A phenylalanine closed the target sequence, and its aromatic ring lay against the first two binding loops of a nanobody. The target was a DUF1353 domain-containing protein from Hyphomicrobiales. Every structure here, and every gain or loss in binding, came from computation, and none was checked by experiment.

Target sequence: MRHNAFSDQIRLSRRFAGRFITNVIALAVATAAGCTSIDYQKLTTGEISGSLFVMWVGEGNNSGDGSFLFVPDPHDPLIFHRADPAAPGSTIKPGLMYTDGGSIPKIAQVFKGLSPWGYAPAYMIHDWIFIAHHCIVDGSTEKRFDQVRGIGFDDSAAILGEAIKALIATHQVAPNDVAPTAITAAVGSAVAKNLWDEKGACKSLQVSAKDIASAEAAIPGSTSKAQNLRTFQIPEAVTPSIRAVKPAKIIARLSF

Starting nanobody, numbered sequentially rather than by an antibody scheme: EVQLVESGGGLVQPGGSLRLSCAASGFTLIRYISSWVRQAPGKGLEWIGRIGLSGRTRYNPSLKSLVTISRDNSKNTLYLQMNSLRAEDTATYYCATEPVIQFVGDPDYWGQGTTVTVSS

In silico complex, binder last:
Amino acid sequence: MRHNAFSDQIRLSRRFAGRFITNVIALAVATAAGCTSIDYQKLTTGEISGSLFVMWVGEGNNSGDGSFLFVPDPHDPLIFHRADPAAPGSTIKPGLMYTDGGSIPKIAQVFKGLSPWGYAPAYMIHDWIFIAHHCIVDGSTEKRFDQVRGIGFDDSAAILGEAIKALIATHQVAPNDVAPTAITAAVGSAVAKNLWDEKGACKSLQVSAKDIASAEAAIPGSTSKAQNLRTFQIPEAVTPSIRAVKPAKIIARLSF
Amino acid sequence: EVQLVESGGGLVQPGGSLRLSCAASGFTLIRYISSWVRQAPGKGLEWIGRIGLSGRTRYNPSLKSLVTISRDNSKNTLYLQMNSLRAEDTATYYCATEPVIQFVGDPDYWGQGTTVTVSS
Repeated sequence: MRHNAFSDQIRLSRRFAGRFITNVIALAVATAAGCTSIDYQKLTTGEISGSLFVMWVGEGNNSGDGSFLFVPDPHDPLIFHRADPAAPGSTIKPGLMYTDGGSIPKIAQVFKGLSPWGYAPAYMIHDWIFIAHHCIVDGSTEKRFDQVRGIGFDDSAAILGEAIKALIATHQVAPNDVAPTAITAAVGSAVAKNLWDEKGACKSLQVSAKDIASAEAAIPGSTSKAQNLRTFQIPEAVTPSIRAVKPAKIIARLSF
Repeated sequence: EVQLVESGGGLVQPGGSLRLSCAASGFTLIRYISSWVRQAPGKGLEWIGRIGLSGRTRYNPSLKSLVTISRDNSKNTLYLQMNSLRAEDTATYYCATEPVIQFVGDPDYWGQGTTVTVSS
């Protein structure tokens, strides 16, 4: 089967939660006179470890839109460490989240000799900080957001730069001072600050219960670290088995 | 040609220590995630642990206190240090590598294995 519906689903979901960092960067670059206090050159080098899956959750019952998920490996979850263990957000453990289609076409292009992932792991860490921040601001007490509670806007931009330096240090991207400086300035811009300050954004950023079940069906235990999903243990006598849920399609595994 | 060659196996007494080596050729280990796996006679494969791109390690919880994985990038060599060896550690030990991005159906690279026998 062709992937035409695949790319159409990506375009239709561009306002979806998983496109957060991509939209911020695209807007800020177009207006980028950088008003950030963050100096990329002076940022410390962070460390990325662990693994995640990229999953296609396909069309559900009621949506013409498919989405991609970043799903941490339940046995070796992706973790970001800041160099200073006393810094706010010294350890960031991203949860299950939607991602936009920008990274997925690049994955498909690996067979054509193009690197699909560039800075995408750093974007994922930054997007998680924004998702968690919005949920905290909206009153969430869920423990999966705890590592973000002390992170301010300037730290969110710094962590993106620290994660890019981690990718450079592990030879995942070529050394570059120009693009990371512009990206860090964009996520520290007034546009990004306005998005950071939005209230009521948490609900629309959450992965749907249907897509969570699809990820769990594809990789059992993959959603247990997203908290409250362990309460999703349905009595067998009352409801159909999880086998009635369409499993997400695993596209790739990324490891650090 | 891509190769992983384990060495350092042999006979060791209970309570002893042993360091296994895995020499890589045809590719650079620092760009791959590397693992140690073992198979006791008549048993399935048992994951021992891994070393990531940054050098951070993770271990099978049941073996964590007994093993250490390290990598010497200048020698393109992976190591497994094993301490306080017991008879149940008798196995063939394999090193394996996987790429940073792994699509469904992509191969892992495995060595031929080296045999460790723990016997009094």

That phenylalanine, Phe256, touched the binder's Ile33 in CDR1 and Leu53 in CDR2. CDR2 also reached the target's acids, pairing Arg50 and Arg58 with Asp76, and Arg56 with Glu47. CDR3 ran beside the target's last strand, bonded backbone to backbone with Arg253 and Ser255.

Swapping in isoleucine in place of Val100 left the first candidate a much weaker predicted binder than the start. This CDR3 valine had rested on the target's Gln172 while its backbone bonded to Ser255. The variant could not be placed reliably, so I could only suspect that the extra carbon crowded the strand pairing.

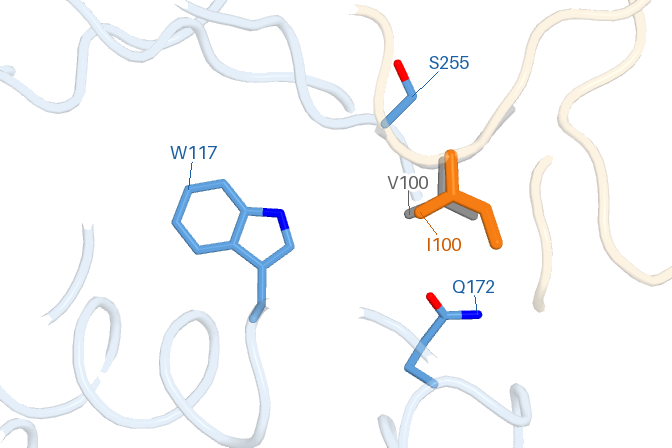
Isoleucine (orange) in place of Val100 (gray), with the target's Trp117, Gln172 and Ser255 in blue. Each close-up shows one of several predicted models, with close polar atoms joined by dashes; the description keeps to bonds found in a majority of the models.

The candidate with tyrosine in place of Arg50 showed far poorer modelled binding. The arginine had formed a salt bridge with the target's Asp76 and hydrogen bonds to Ser51 and the Phe256 backbone. No trustworthy pose emerged, but a neutral ring could hardly have replaced that charge pairing.

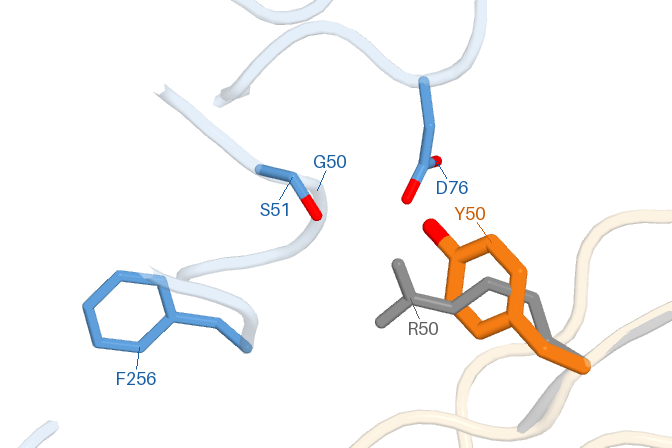
Tyrosine in place of Arg50, laid onto the earlier pose beside the target's Ser51, Asp76 and Phe256.

With asparagine in place of Leu53, the target was predicted to find the nanobody a looser partner. Leucine had nestled against the target's Thr170, Gln172 and Phe256. The new arrangement was uncertain, though a polar amide probably suited that patch less well than a hydrocarbon.

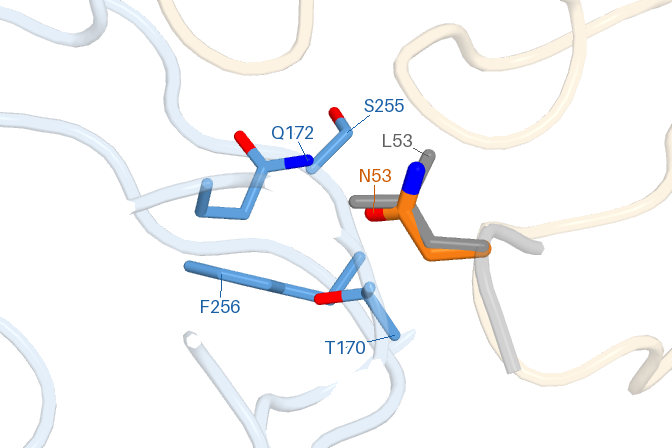
Asparagine in place of Leu53, near the target's Thr170, Gln172 and Phe256.

For leucine in place of Ile33, the predicted outlook was negative. Leucine still touched the target's Ser255 and Phe256, and binder Ile101 picked up target Leu254. However, binder Arg50 lost its packing against Asp76 and its bond to the Phe256 backbone, and binder Arg58 lost its bond to the target's Ser49. Moving a branch point in CDR1 apparently unsettled CDR2.

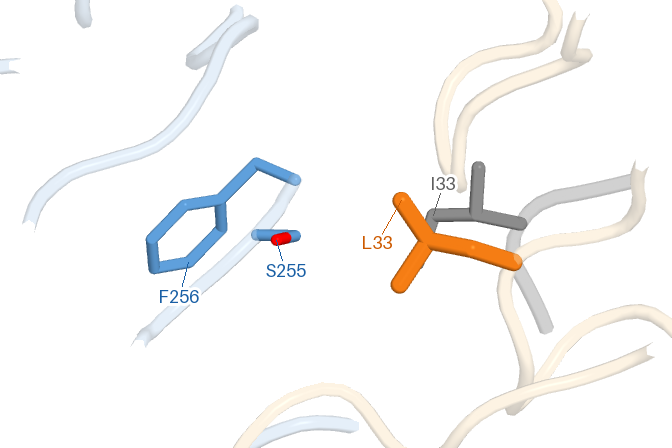
Leucine in place of Ile33, beside the target's Ser255 and Phe256.

Glutamate in place of Arg58, together with threonine in place of Ile101, was expected to weaken the complex greatly. Arg58 had engaged the target's Asp76, Ser49 and Pro77 backbone, while Ile101 had leaned on its Pro116 and Trp117. An acid facing Asp76 looked unfavorable, but without a dependable pose or separate mutations I could not divide the blame.

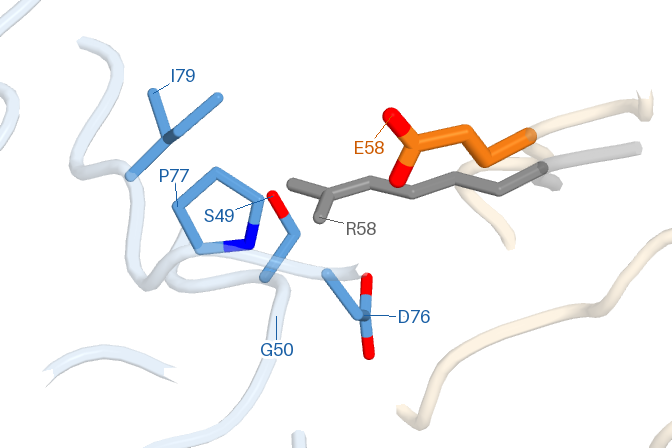
Glutamate in place of Arg58, near the target's Ser49, Asp76 and Pro77.

Putting asparagine in place of Ser54 made for a weaker predicted binder. This small CDR2 residue had sat against the target's Glu47 and hydrogen-bonded to it. The longer amide may not have fitted that geometry, although there was no convincing complex to inspect.

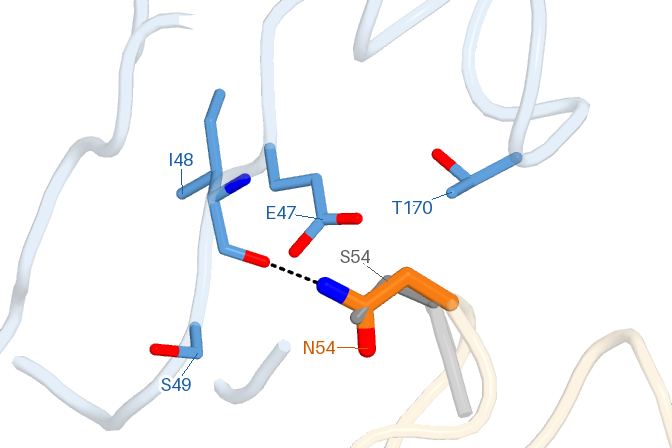
Asparagine in place of Ser54, with the target's Glu47, Ser49 and Thr170.

The candidate carrying aspartate in place of Gln102 showed much poorer computed binding. Gln102 had paired with the target's Arg253 through the main chain, and the variant found no well-defined pose. An acid near arginine might sound attractive, but aspartate's low preference for strands perhaps mattered more. The starting design remained the current lead.

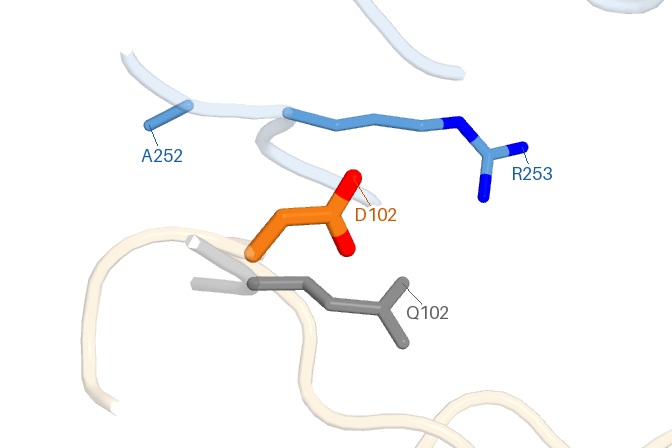
Aspartate in place of Gln102, laid onto the earlier pose beside the target's Ala252 and Arg253.

With proline in place of Val100, the nanobody was modelled as a far tighter partner. Proline kept the contact with target Gln172 and the backbone bond to Ser255, which its carbonyl could still accept. Elsewhere, binder Ser35 met target Phe232, and target Arg230 formed a salt bridge with binder Glu98 while also approaching the like-charged Arg50. The ring plausibly fixed CDR3 in a useful shape without isoleucine's bulk. This candidate became the current lead.

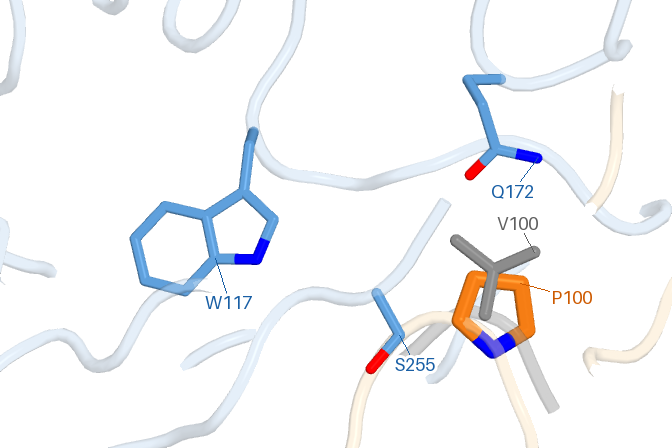
Proline in place of Val100, with the target's Trp117, Gln172 and Ser255.

For leucine in place of Arg50 plus glutamate in place of Gly52, the computed outlook was strongly negative. The pair removed a salt bridge to target Asp76 and added a charged side chain where glycine had only grazed Phe256. Either could have hurt, and the variant's placement was too doubtful to tell.

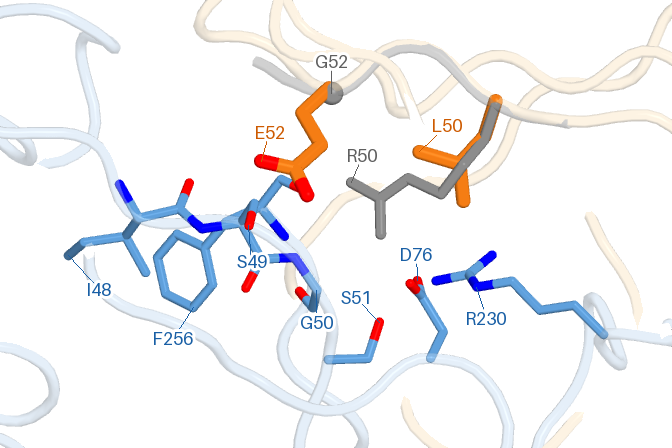
Leucine in place of Arg50 and glutamate in place of Gly52, laid onto the earlier pose near the target's Ser49, Asp76 and Phe256.

Lysine in place of Arg58 was expected to weaken the complex. It preserved the salt bridge to target Asp76, but gave up hydrogen bonds to Ser49 and Pro77 and packing against Ser49, Asp76 and Ile79. Other binder contacts with the target's Phe232 and His81 also disappeared. Charge alone seemed insufficient here, presumably because arginine's flat guanidinium could serve several partners at once.

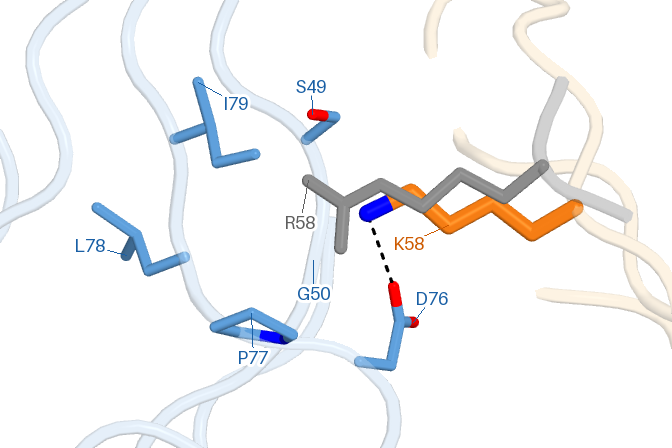
Lysine in place of Arg58, among the target's Ser49, Asp76, Pro77 and Ile79.

Swapping in serine in place of Arg50 gave a weaker predicted binder. Serine merely brushed the target's Arg230, abandoning Asp76 and the Phe256 backbone. Binder Arg58 took over the Phe256 bond, but let go of Pro77 and came close to the positive Arg230, so the compensation appeared incomplete.

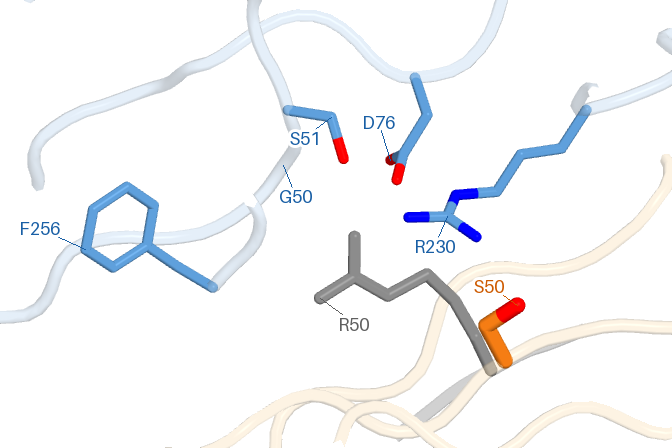
Serine in place of Arg50, with the target's Asp76, Arg230 and Phe256.

The candidate with glutamine in place of Gly52 showed far poorer predicted binding. Glycine had scarcely reached the target's Phe256, and the variant had no reliable pose. Its value probably lay in the room it left or the backbone shape it allowed, which would also fit the earlier result involving glutamate.

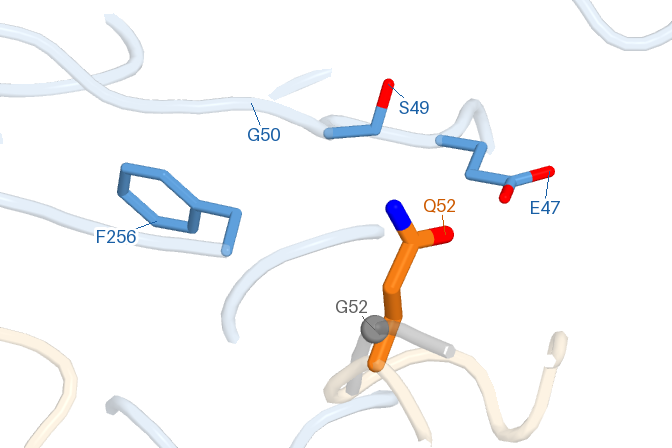
Glutamine in place of Gly52, near the target's Glu47, Ser49 and Phe256.

With arginine in place of Glu98, the target was predicted to gain a tighter partner. This CDR3 glutamate had made salt bridges to the target's Arg230 and Arg253. Arginine instead hydrogen-bonded to Ser51 and Ser255 and lay against Arg253 despite their shared charge. Binder Ser35 and Val37 lost target Phe232, while binder Arg50 was no longer close to Arg230. The new bonds and that relief may have outweighed the losses. The mutation joined Pro100 in the current lead.

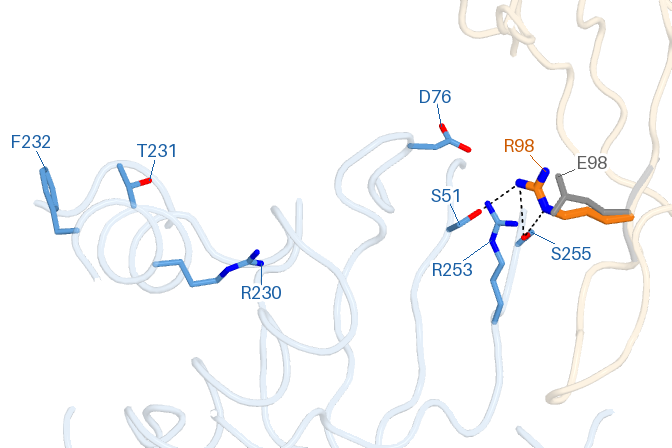
Arginine in place of Glu98, among the target's Ser51, Arg230, Arg253 and Ser255.

For asparagine in place of Arg98, the predicted outlook was about neutral. Asparagine kept the bond to target Ser255 but lost Ser51 and Arg253, while binder Gln102 gained a hydrogen bond to Arg253. Positive charge thus seemed dispensable; reaching Ser255, or simply removing the acid, could account for both replacements. The current lead kept Arg98.

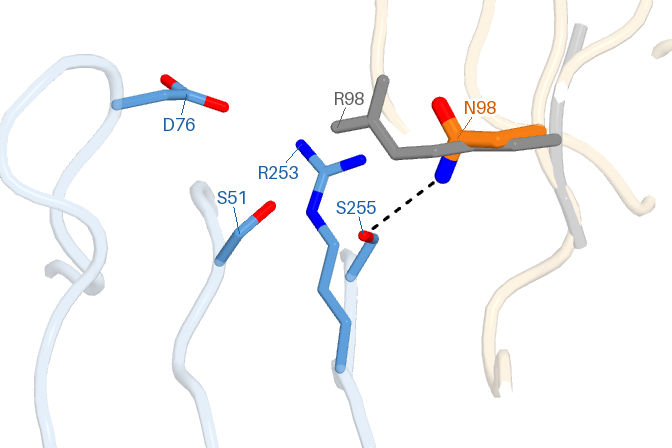
Asparagine in place of Arg98, with the target's Ser51, Arg253 and Ser255.

Histidine in place of Tyr32, together with alanine in place of Val104, was expected to strengthen the complex. Position 32 in CDR1 had no persistent target contact before or after. Valine had only skimmed the target's Ile250 and Ile251, whereas alanine bonded backbone to backbone with Ile251, extending the CDR3 pairing. A smaller side chain may have let the strands close up, but neither mutation was tried alone. Both were carried forward.

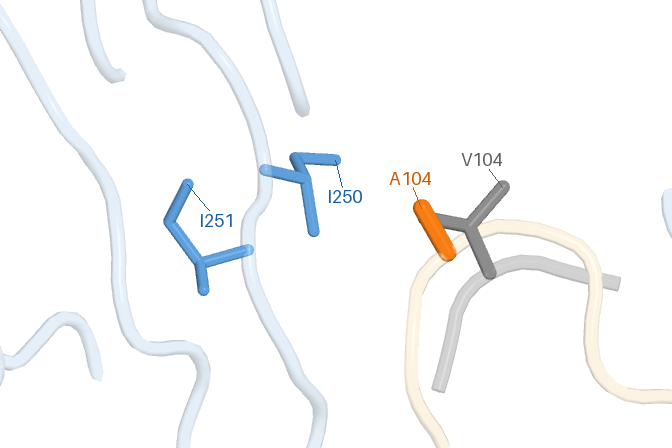
Alanine in place of Val104, beside the target's Ile250 and Ile251.

The best design overall therefore carried His32, Arg98, Pro100 and Ala104. It was predicted to bind far better than the start, with a confidently modelled interface that also paired binder Arg98 with target Asp76, and binder Asp108 with target Arg253.

Final sequence: EVQLVESGGGLVQPGGSLRLSCAASGFTLIRHISSWVRQAPGKGLEWIGRIGLSGRTRYNPSLKSLVTISRDNSKNTLYLQMNSLRAEDTATYYCATRPPIQFAGDPDYWGQGTTVTVSS

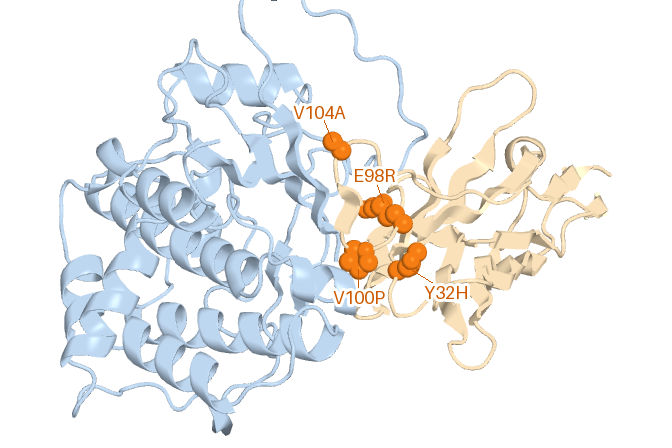
The whole final complex, with the target pale blue, the binder pale orange and the side chains that differ from the start as orange spheres.

Against this target, the predictions favored a CDR3 whose backbone paired with the strand bearing Ile251, Arg253 and Ser255. On the binder, that went with proline at 100, glutamine at 102, a hydrogen-bond donor such as arginine or asparagine at 98, and alanine at 104, supported only alongside His32. They also favored arginines at binder positions 50 and 58 facing the target's Asp76, a small serine at 54 for its Glu47, and Ile33, Gly52 and Leu53 around its Phe256. They argued against glutamate at 98, aspartate at 102, a long side chain at 52 and asparagine at 53 or 54. Even conservative exchanges, namely leucine at 33, lysine at 58 and isoleucine at 100, lowered predicted binding, suggesting that this site cared about exact shape as well as charge.